A binder to this site on quinol monooxygenase from Bacillota faced a mixed chemical problem. Helices and strands presented nonpolar side chains among glutamates and lysines. Covering nonpolar surface is generally favorable, whereas burying a charged or polar group is costly unless a partner replaces the water it loses. Every gain, loss and lack of effect described here was a computational estimate, as was every structure, and none was measured.

The target sequence was: MIKIVAKNYVKADKVKDYIELAKKLVIATNDKDAGCVHYQLYQDTKDPQVLTFLEEWESEEHLKQHMEAEHFKEMVPALSKFQEKPGELNIYRVAE

The starting antibody Fv was: VH: EVQLVESGAEVKKPGASVKVSCKASGYTFTTAVFHWVRQAPGQRLEWMGWILWFIGYAKYSQKFQDRVTITRDTSASTAYMELSSLRSEDTAIYYCARDDENRYYYGLGIGGGVFAYWGQGTLVTVSS VL: QSALTQPASVSGSPGQSITISCTGTSSDVEDLNYVSWFQQHPGKAPKLMLYDVSKRPSGVSSRFSGSKSGNTASLTISGLQAEDEADYYCSSTLSENKYVFGGGTKLTVL

Folding the sequences together gives this model.
Amino acid sequence: MIKIVAKNYVKADKVKDYIELAKKLVIATNDKDAGCVHYQLYQDTKDPQVLTFLEEWESEEHLKQHMEAEHFKEMVPALSKFQEKPGELNIYRVAE
Amino acid sequence: EVQLVESGAEVKKPGASVKVSCKASGYTFTTAVFHWVRQAPGQRLEWMGWILWFIGYAKYSQKFQDRVTITRDTSASTAYMELSSLRSEDTAIYYCARDDENRYYYGLGIGGGVFAYWGQGTLVTVSS
Amino acid sequence: QSALTQPASVSGSPGQSITISCTGTSSDVEDLNYVSWFQQHPGKAPKLMLYDVSKRPSGVSSRFSGSKSGNTASLTISGLQAEDEADYYCSSTLSENKYVFGGGTKLTVL
Repeated sequence: MIKIVAKNYVKADKVKDYIELAKKLVIATNDKDAGCVHYQLYQDTKDPQVLTFLEEWESEEHLKQHMEAEHFKEMVPALSKFQEKPGELNIYRVAE
Repeated sequence: EVQLVESGAEVKKPGASVKVSCKASGYTFTTAVFHWVRQAPGQRLEWMGWILWFIGYAKYSQKFQDRVTITRDTSASTAYMELSSLRSEDTAIYYCARDDENRYYYGLGIGGGVFAYWGQGTLVTVSS
Repeated sequence: QSALTQPASVSGSPGQSITISCTGTSSDVEDLNYVSWFQQHPGKAPKLMLYDVSKRPSGVSSRFSGSKSGNTASLTISGLQAEDEADYYCSSTLSENKYVFGGGTKLTVL
């Protein structure tokens, strides 16, 4: 079980466009990607420009297959054009 | 302190392969991205590819994608770059470099191309 | 492909300031948001001097500063010293599989 927090800083005038495209990615990922336990976009309640993907994957191999999927390769580059600066990525395992 | 130590210089014949190692001392973070960059004599730096340490997912420059393989061994804290079908123009110093942790995973590349830490370089000479 | 253009050389006297430019083409690069600058002395690995256009890593002198205007990023070195004589490269990330370096600029301190 792998948990991912992918925080994005979106251009103020592109927030609606980002959400619209990201929702399509969320639907495609949940529909098509094996081992996807949770995959959803969240908006920060204090800063509407902060859009975060919270993800859970059964294994590293499933996450790798997700990154190779056509919907990922098509949509992720388009989403990146709406960002105003680099995002932050955190990856977690269950604490032992 | 993060240090990247590469394997020693190599001399190869055309058509052979070379595998360069890059050992990271200290803790290797799960979001670490390792790059391979080469520099031929008198030439600019040339990016070859990266590997996301945690899952072993690699991306390659279009120029090298047919001849390069980038891997890692988590138990040895070591990244590898293998370049096949060597030619004389592959004579260069091969560097590993590491980005900072927590750089963005989606969009404009993991790590954002910071190249914060560099190995000492490995000279590969291809001669007949 | 050269997506980033730098002057081949620049020179300055000790104590002066110099600026090295890094220009992207408009067709290949719309924004230079992830520009890094590297110093390379002969026989040494590159050293990161600046990232994200203007940020200095720990241990880099405040004499090194960076800026961007349009498709041009700039590295400025103030209070020029003899040990600043080196090759300087800019880099940018254009996509997850396209990282480019400029052709390099040889800085001579006279």

HC and LC mark the binder's heavy and light chains, numbered sequentially rather than by an antibody scheme. At the outset, the second HC binding loop lay against the target helix bearing L63 and M67, while the third reached strand residues, including target A6, E55 and L89. Each round altered the template, meaning the best design so far.

Round 1 changed HC T to S at position 31, G to S at position 56 and I to T at position 110. HC T31 had rested on target L89 and I91, HC G56 had grazed target K64, and HC I110 had lacked a steady partner. The calculation was essentially indifferent, and the template stayed. HC T110 hydrogen-bonded to target S80 and HC S56 made a backbone hydrogen bond to target K64, but HC S31 only brushed target L89. The polar gains may have offset the lost packing.

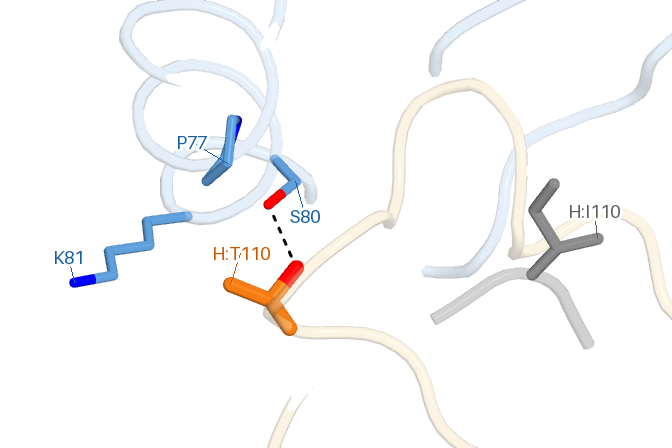
HC I to T at position 110, with the old binder laid onto the new pose, the old side chain gray, the new one orange, and target P77, S80 and K81 blue. Each close-up shows one of several predicted models, with close polar atoms joined by dashes; the text counts only contacts that most of the models share.

Round 2 paired HC T to D at position 30 with LC D to E at position 31. The old residues had just reached target I91 and K11, respectively. Predicted stability hardly moved. Although the pose shifted, HC D30 still only skimmed target I91 and LC E31 had no lasting contact, suggesting that both positions were peripheral.

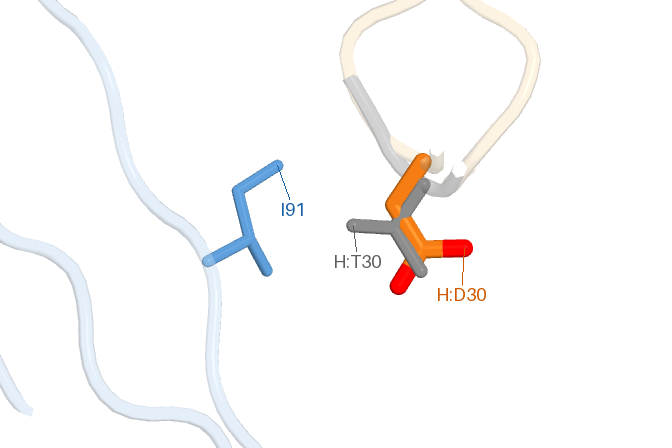
HC T to D at position 30, beside target I91.

Round 3 changed HC R to Y at position 103, Y to N at position 105 and Y to S at position 106. HC R103 had lain on target P86 and HC Y105 on target L89, while HC Y106 had met target A6, E55 and F72, hydrogen-bonding to the glutamate. The calculation disfavored the set. No reliable pose emerged, so the loss of aromatic surface was only a plausible cause.

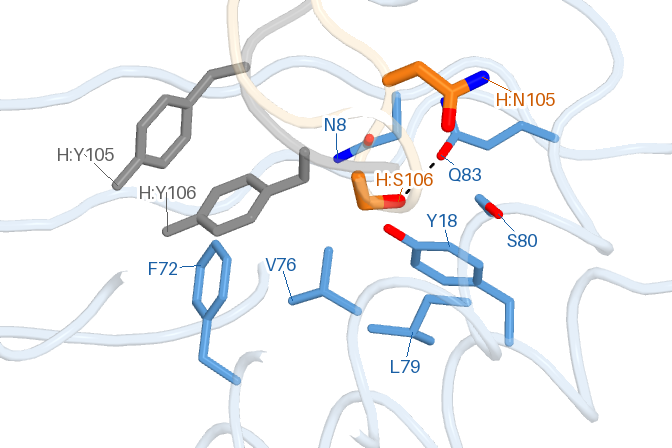
HC Y to S at position 106 and Y to N at position 105, with target F72, V76 and S80.

In round 4, the HC changes were Y to Q at position 104 and Y to F at position 105. The first tyrosine had shared a backbone hydrogen bond with target G87, and the second had touched target L89. The pair was neither favored nor disfavored. HC Q104 kept the backbone bond, which needs no particular side chain, and added a hydrogen bond to target N8. This perhaps compensated for HC F105 losing steady contact.

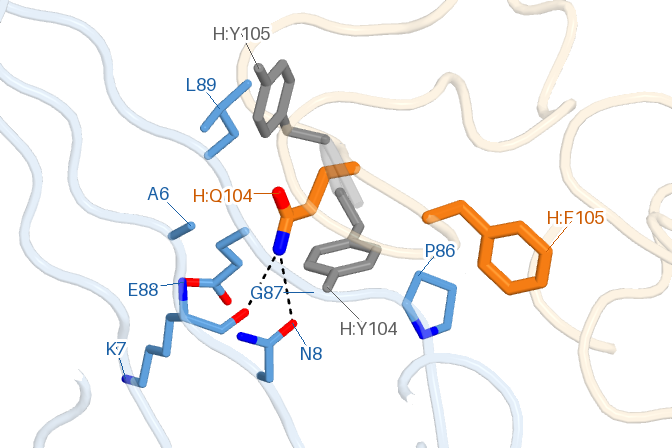
HC Y to Q at position 104 and Y to F at position 105, near target N8, G87 and L89.

Round 5 removed hydroxyls through Y to F at HC positions 57 and 106 and LC position 34. HC Y57 had covered target K64, M67 and E68, HC Y106 had bonded to target E55, and LC Y34 had leaned on target K85 and P86. The computed effect was about neutral. In a shifted pose, HC F57 kept its partners, suggesting that the ring sufficed there. HC F106 moved to target S80 and LC F34 disengaged, possibly balanced by new packing from HC Y104 and Y105.

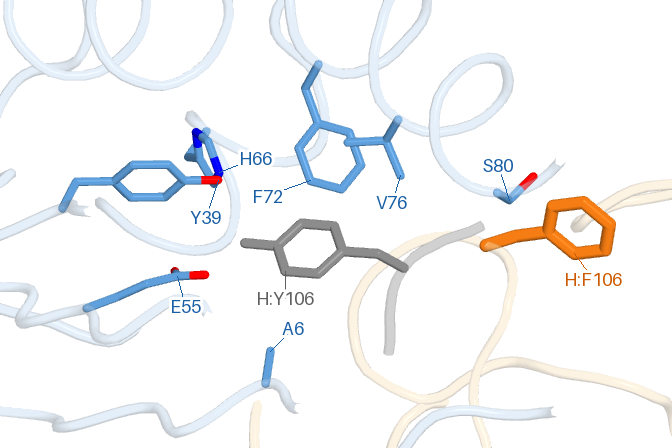
HC Y to F at position 106, with target A6, E55, F72 and S80.

Round 6 combined HC Y to S at position 57 with LC D to Y at position 52. The tyrosine had spanned target K64, M67 and E68, and the aspartate had grazed target P86. Together they were predicted to destabilize the complex. LC Y52 settled against the proline, but HC S57 lost the helix, probably because serine was too short to replace the ring.

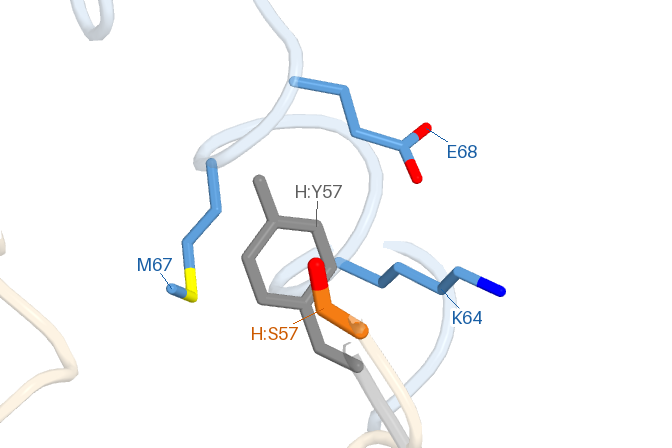
HC Y to S at position 57, beside target K64, M67 and E68.

Round 7 brought HC R to G at position 103, HC Y to D at position 104 and LC Y to F at position 34. Their former target partners were, in order, P86, the G87 backbone, and K85 with P86. This variant was disfavored by the calculation and could not be placed with confidence. Glycine may have loosened the loop, but there were no contacts to test that idea.

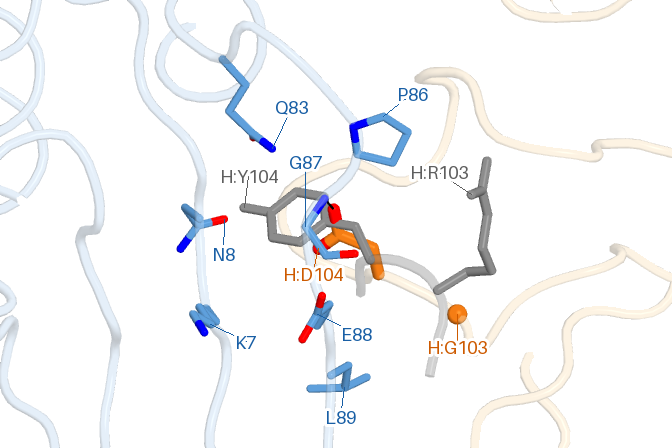
HC Y to D at position 104 and R to G at position 103, near target P86, G87 and E88.

Round 8 changed HC I to R at position 55 and G to S at position 107. The isoleucine had sat against target E60 and L63, and the glycine had brushed target V76. The calculation strongly disfavored the pair, and gave no dependable pose. A long, charged arginine may have fitted poorly beside the target's leucine, or the loop may have needed glycine's flexibility.

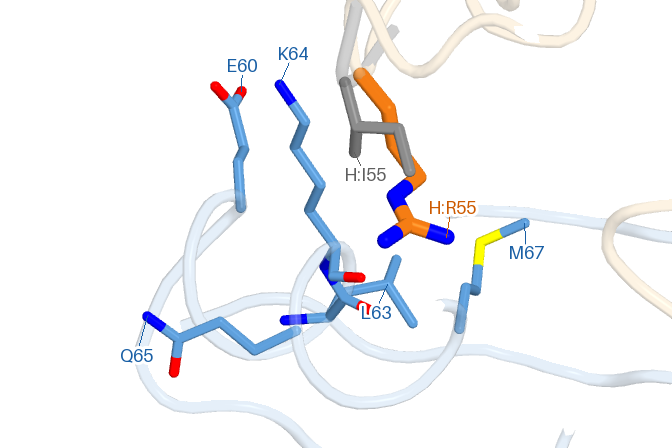
HC I to R at position 55, with the variant laid onto the earlier pose near target E60, L63 and K64.

Round 9 changed HC L to W at position 52 and G to Q at position 56. The leucine had made no steady contact, and the glycine had just reached target K64. The pair was predicted to stabilize the complex, and both changes entered the template. HC W52 lay against target L63, M67, L89 and I91, while HC Q56 still only grazed the lysine. A broad indole bridging nonpolar helix and strand residues was the likelier explanation, although neither change was tested alone.

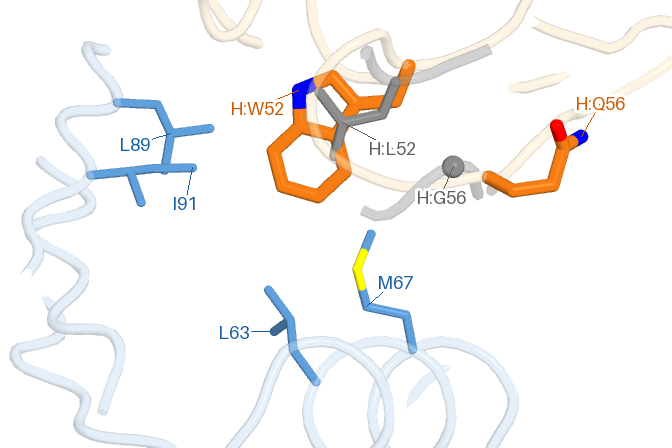
HC L to W at position 52 and G to Q at position 56, with target L63, M67, L89 and I91.

In round 10, the HC changes were Y to Q at position 57 and L to I at position 108. The tyrosine had rested on target M67 and hydrogen-bonded to its backbone, and the leucine had skimmed target S80. The result was disfavored by the calculation. HC Q57 only brushed target M67 and E68, HC I108 grazed target F72, and HC W52 lost target L63. Flexible glutamine seemed a poor substitute for a flat ring.

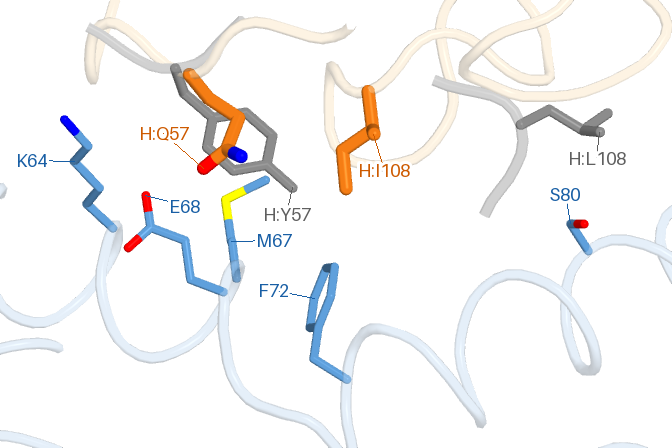
HC Y to Q at position 57 and L to I at position 108, with target M67, E68, F72 and S80.

Round 11 reverted HC W to L at position 52 and added HC L to G at position 108. The tryptophan had bridged target L63, M67, L89 and I91, whereas HC L108 had scarcely met target S80. Destabilization was predicted. HC L52 reached only target M67, and HC G108 brushed target V76. This supported a role for the large ring, though the glycine could also have contributed.

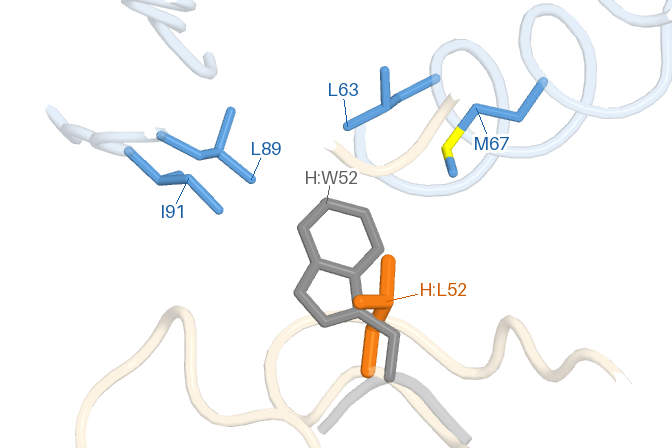
HC W to L at position 52, among target L63, M67, L89 and I91.

Round 12 changed HC Q to G at position 56, Y to G at position 57 and Y to W at position 106. In this template, those residues had respectively grazed target K64, held target M67, and lain on target F53 and V76. The calculation disfavored the combination. HC W106 kept the same partners while neither glycine made steady contact, so stripping the second loop was the more likely cause.

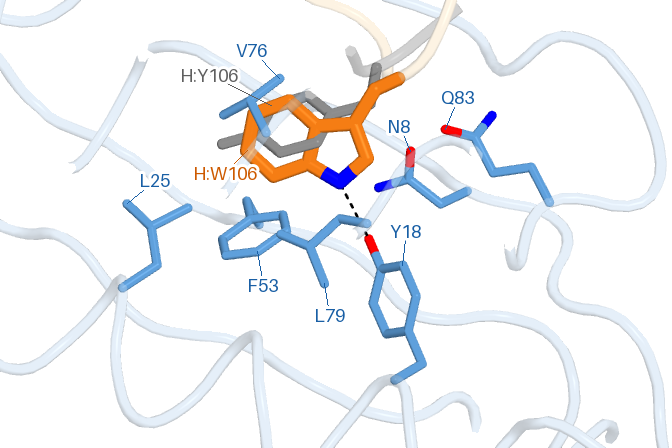
HC Y to W at position 106, near target F53 and V76.

Round 13 joined HC Y to F at position 57 with LC D to N at position 52. The tyrosine had engaged target M67 through packing and a hydrogen bond, and the aspartate had skimmed target P86. Computed stability stayed about level, and the template was kept. LC N52 had no steady partner, while HC F57 remained on the methionine without the bond, again suggesting that the hydroxyl was dispensable.

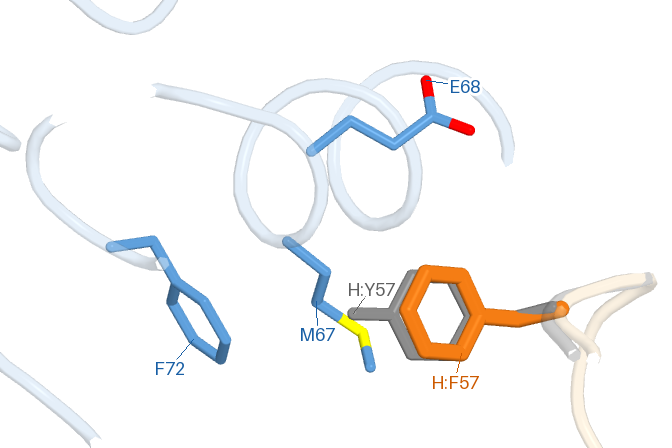
HC Y to F at position 57, beside target M67, E68 and F72.

Round 14 changed HC N to F at position 102, Y to L at position 106 and L to H at position 108. The asparagine had bonded backbone to backbone with target L89, the tyrosine had covered target F53 and V76, and the leucine had grazed target S80. The calculation favored this set, which became the template.

The pose shifted, placing HC F102 on target M67 and L89, HC L106 on target A6, and HC H108 on target V76. Unchanged neighbors also found new roles. HC Y104 gave up its bond to target G87 and met target F72, while HC Y105 reached target I4 and hydrogen-bonded to target E55. The gain probably reflected repacking of the whole loop and could not be assigned to one change.

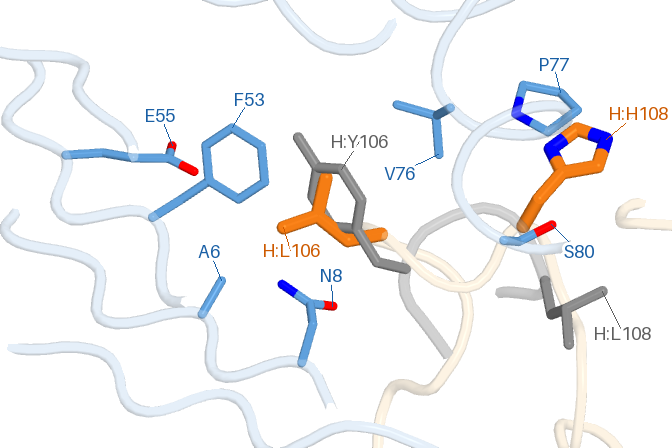
HC Y to L at position 106 and L to H at position 108, with target A6, F53, V76 and S80.

Round 15 introduced HC F to Y at position 54, HC R to F at position 103 and LC Y to P at position 34. HC F54 had nestled against target I2, L63, I91 and R93, and the other two had touched target P86. The changes were predicted to destabilize the complex greatly. In the altered pose HC F103 kept the proline, but HC Y54 lost target I2 and R93, LC P34 disengaged, and HC Y105 lost its bond to target E55. Either a hydroxyl in nonpolar surroundings or proline's backbone constraint might have driven the disruption, and a role for the lost arginine could not be excluded.

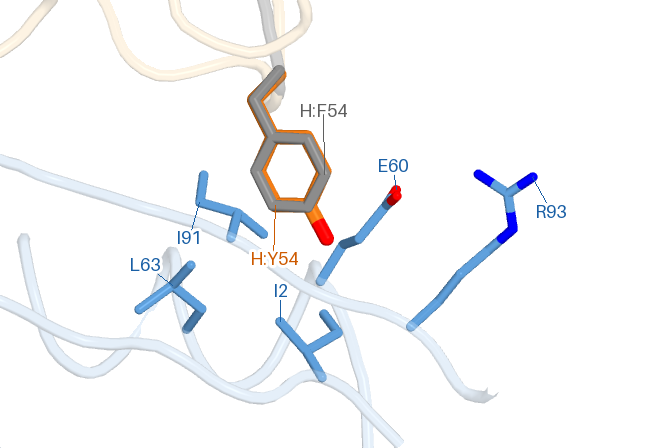
HC F to Y at position 54, among target I2, L63, I91 and R93.

Round 16 changed HC Y to F at position 105 and H to L at position 108. The tyrosine had sat among target I4, A6, L63, M67, F72 and L89 while bonding to target E55, and the histidine had rested on target V76. This pair was disfavored by the calculation. The pose moved, leaving HC F105 just grazing target S80 and Q83 and HC L108 without a steady partner. The hydroxyl may have anchored the ring by satisfying the glutamate. That would fit round 4, where the same change was tolerated in a template whose HC Y105 lacked this bond.

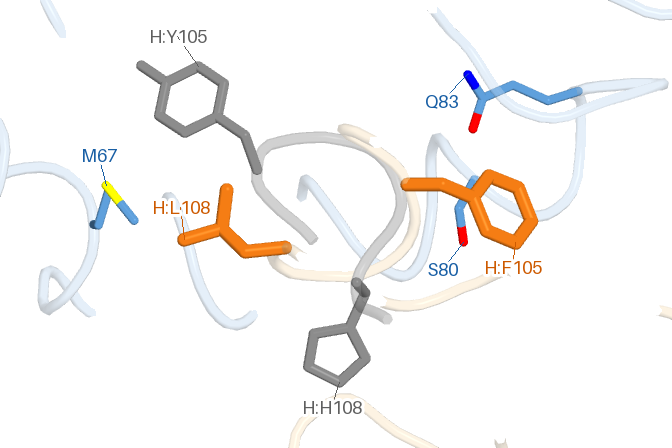
HC Y to F at position 105 and H to L at position 108, with the old binder laid onto the new pose near target M67, S80 and Q83.

The best design was the template from round 14, carrying HC W52, Q56, F102, L106 and H108. The calculation favored it greatly over the start, with moderate confidence in the predicted interface.

Its sequence was: VH: EVQLVESGAEVKKPGASVKVSCKASGYTFTTAVFHWVRQAPGQRLEWMGWIWWFIQYAKYSQKFQDRVTITRDTSASTAYMELSSLRSEDTAIYYCARDDEFRYYLGHGIGGGVFAYWGQGTLVTVSS VL: QSALTQPASVSGSPGQSITISCTGTSSDVEDLNYVSWFQQHPGKAPKLMLYDVSKRPSGVSSRFSGSKSGNTASLTISGLQAEDEADYYCSSTLSENKYVFGGGTKLTVL

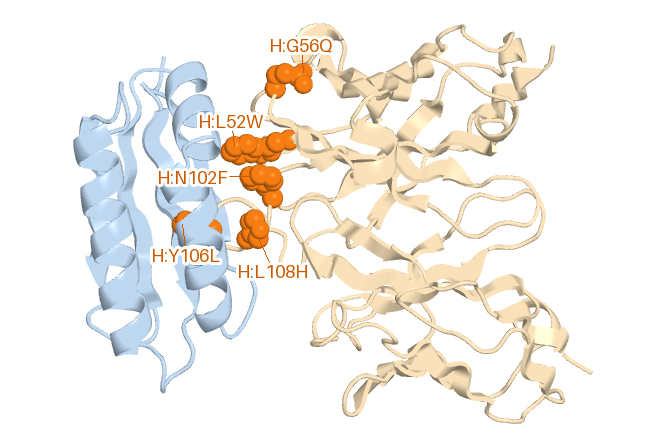
The whole final complex, with the target pale blue, the binder pale orange and the side chains that differ from the start as orange spheres.

Overall, the predictions favored aromatic coverage of the target's nonpolar helix and strand surface. In the second HC loop, that meant tryptophan at position 52 and phenylalanine at 54 around target L63 and I91, isoleucine retained at 55, and either tyrosine or phenylalanine at 57 against target M67. In the third, they favored HC F102, L106 and H108 as a group, with HC Y105 offering its ring to nonpolar neighbors and its hydroxyl to target E55. HC R103 and LC Y34 covered target P86.

The predictions disfavored sets that removed the ring at HC 52 or 57, put arginine at HC 55, placed small polar residues at HC 104 to 106, combined HC Y54 and F103 with LC P34, or removed the HC Y105 hydroxyl once it had a partner. Because every change came with others, these warnings applied most firmly to the combinations tried.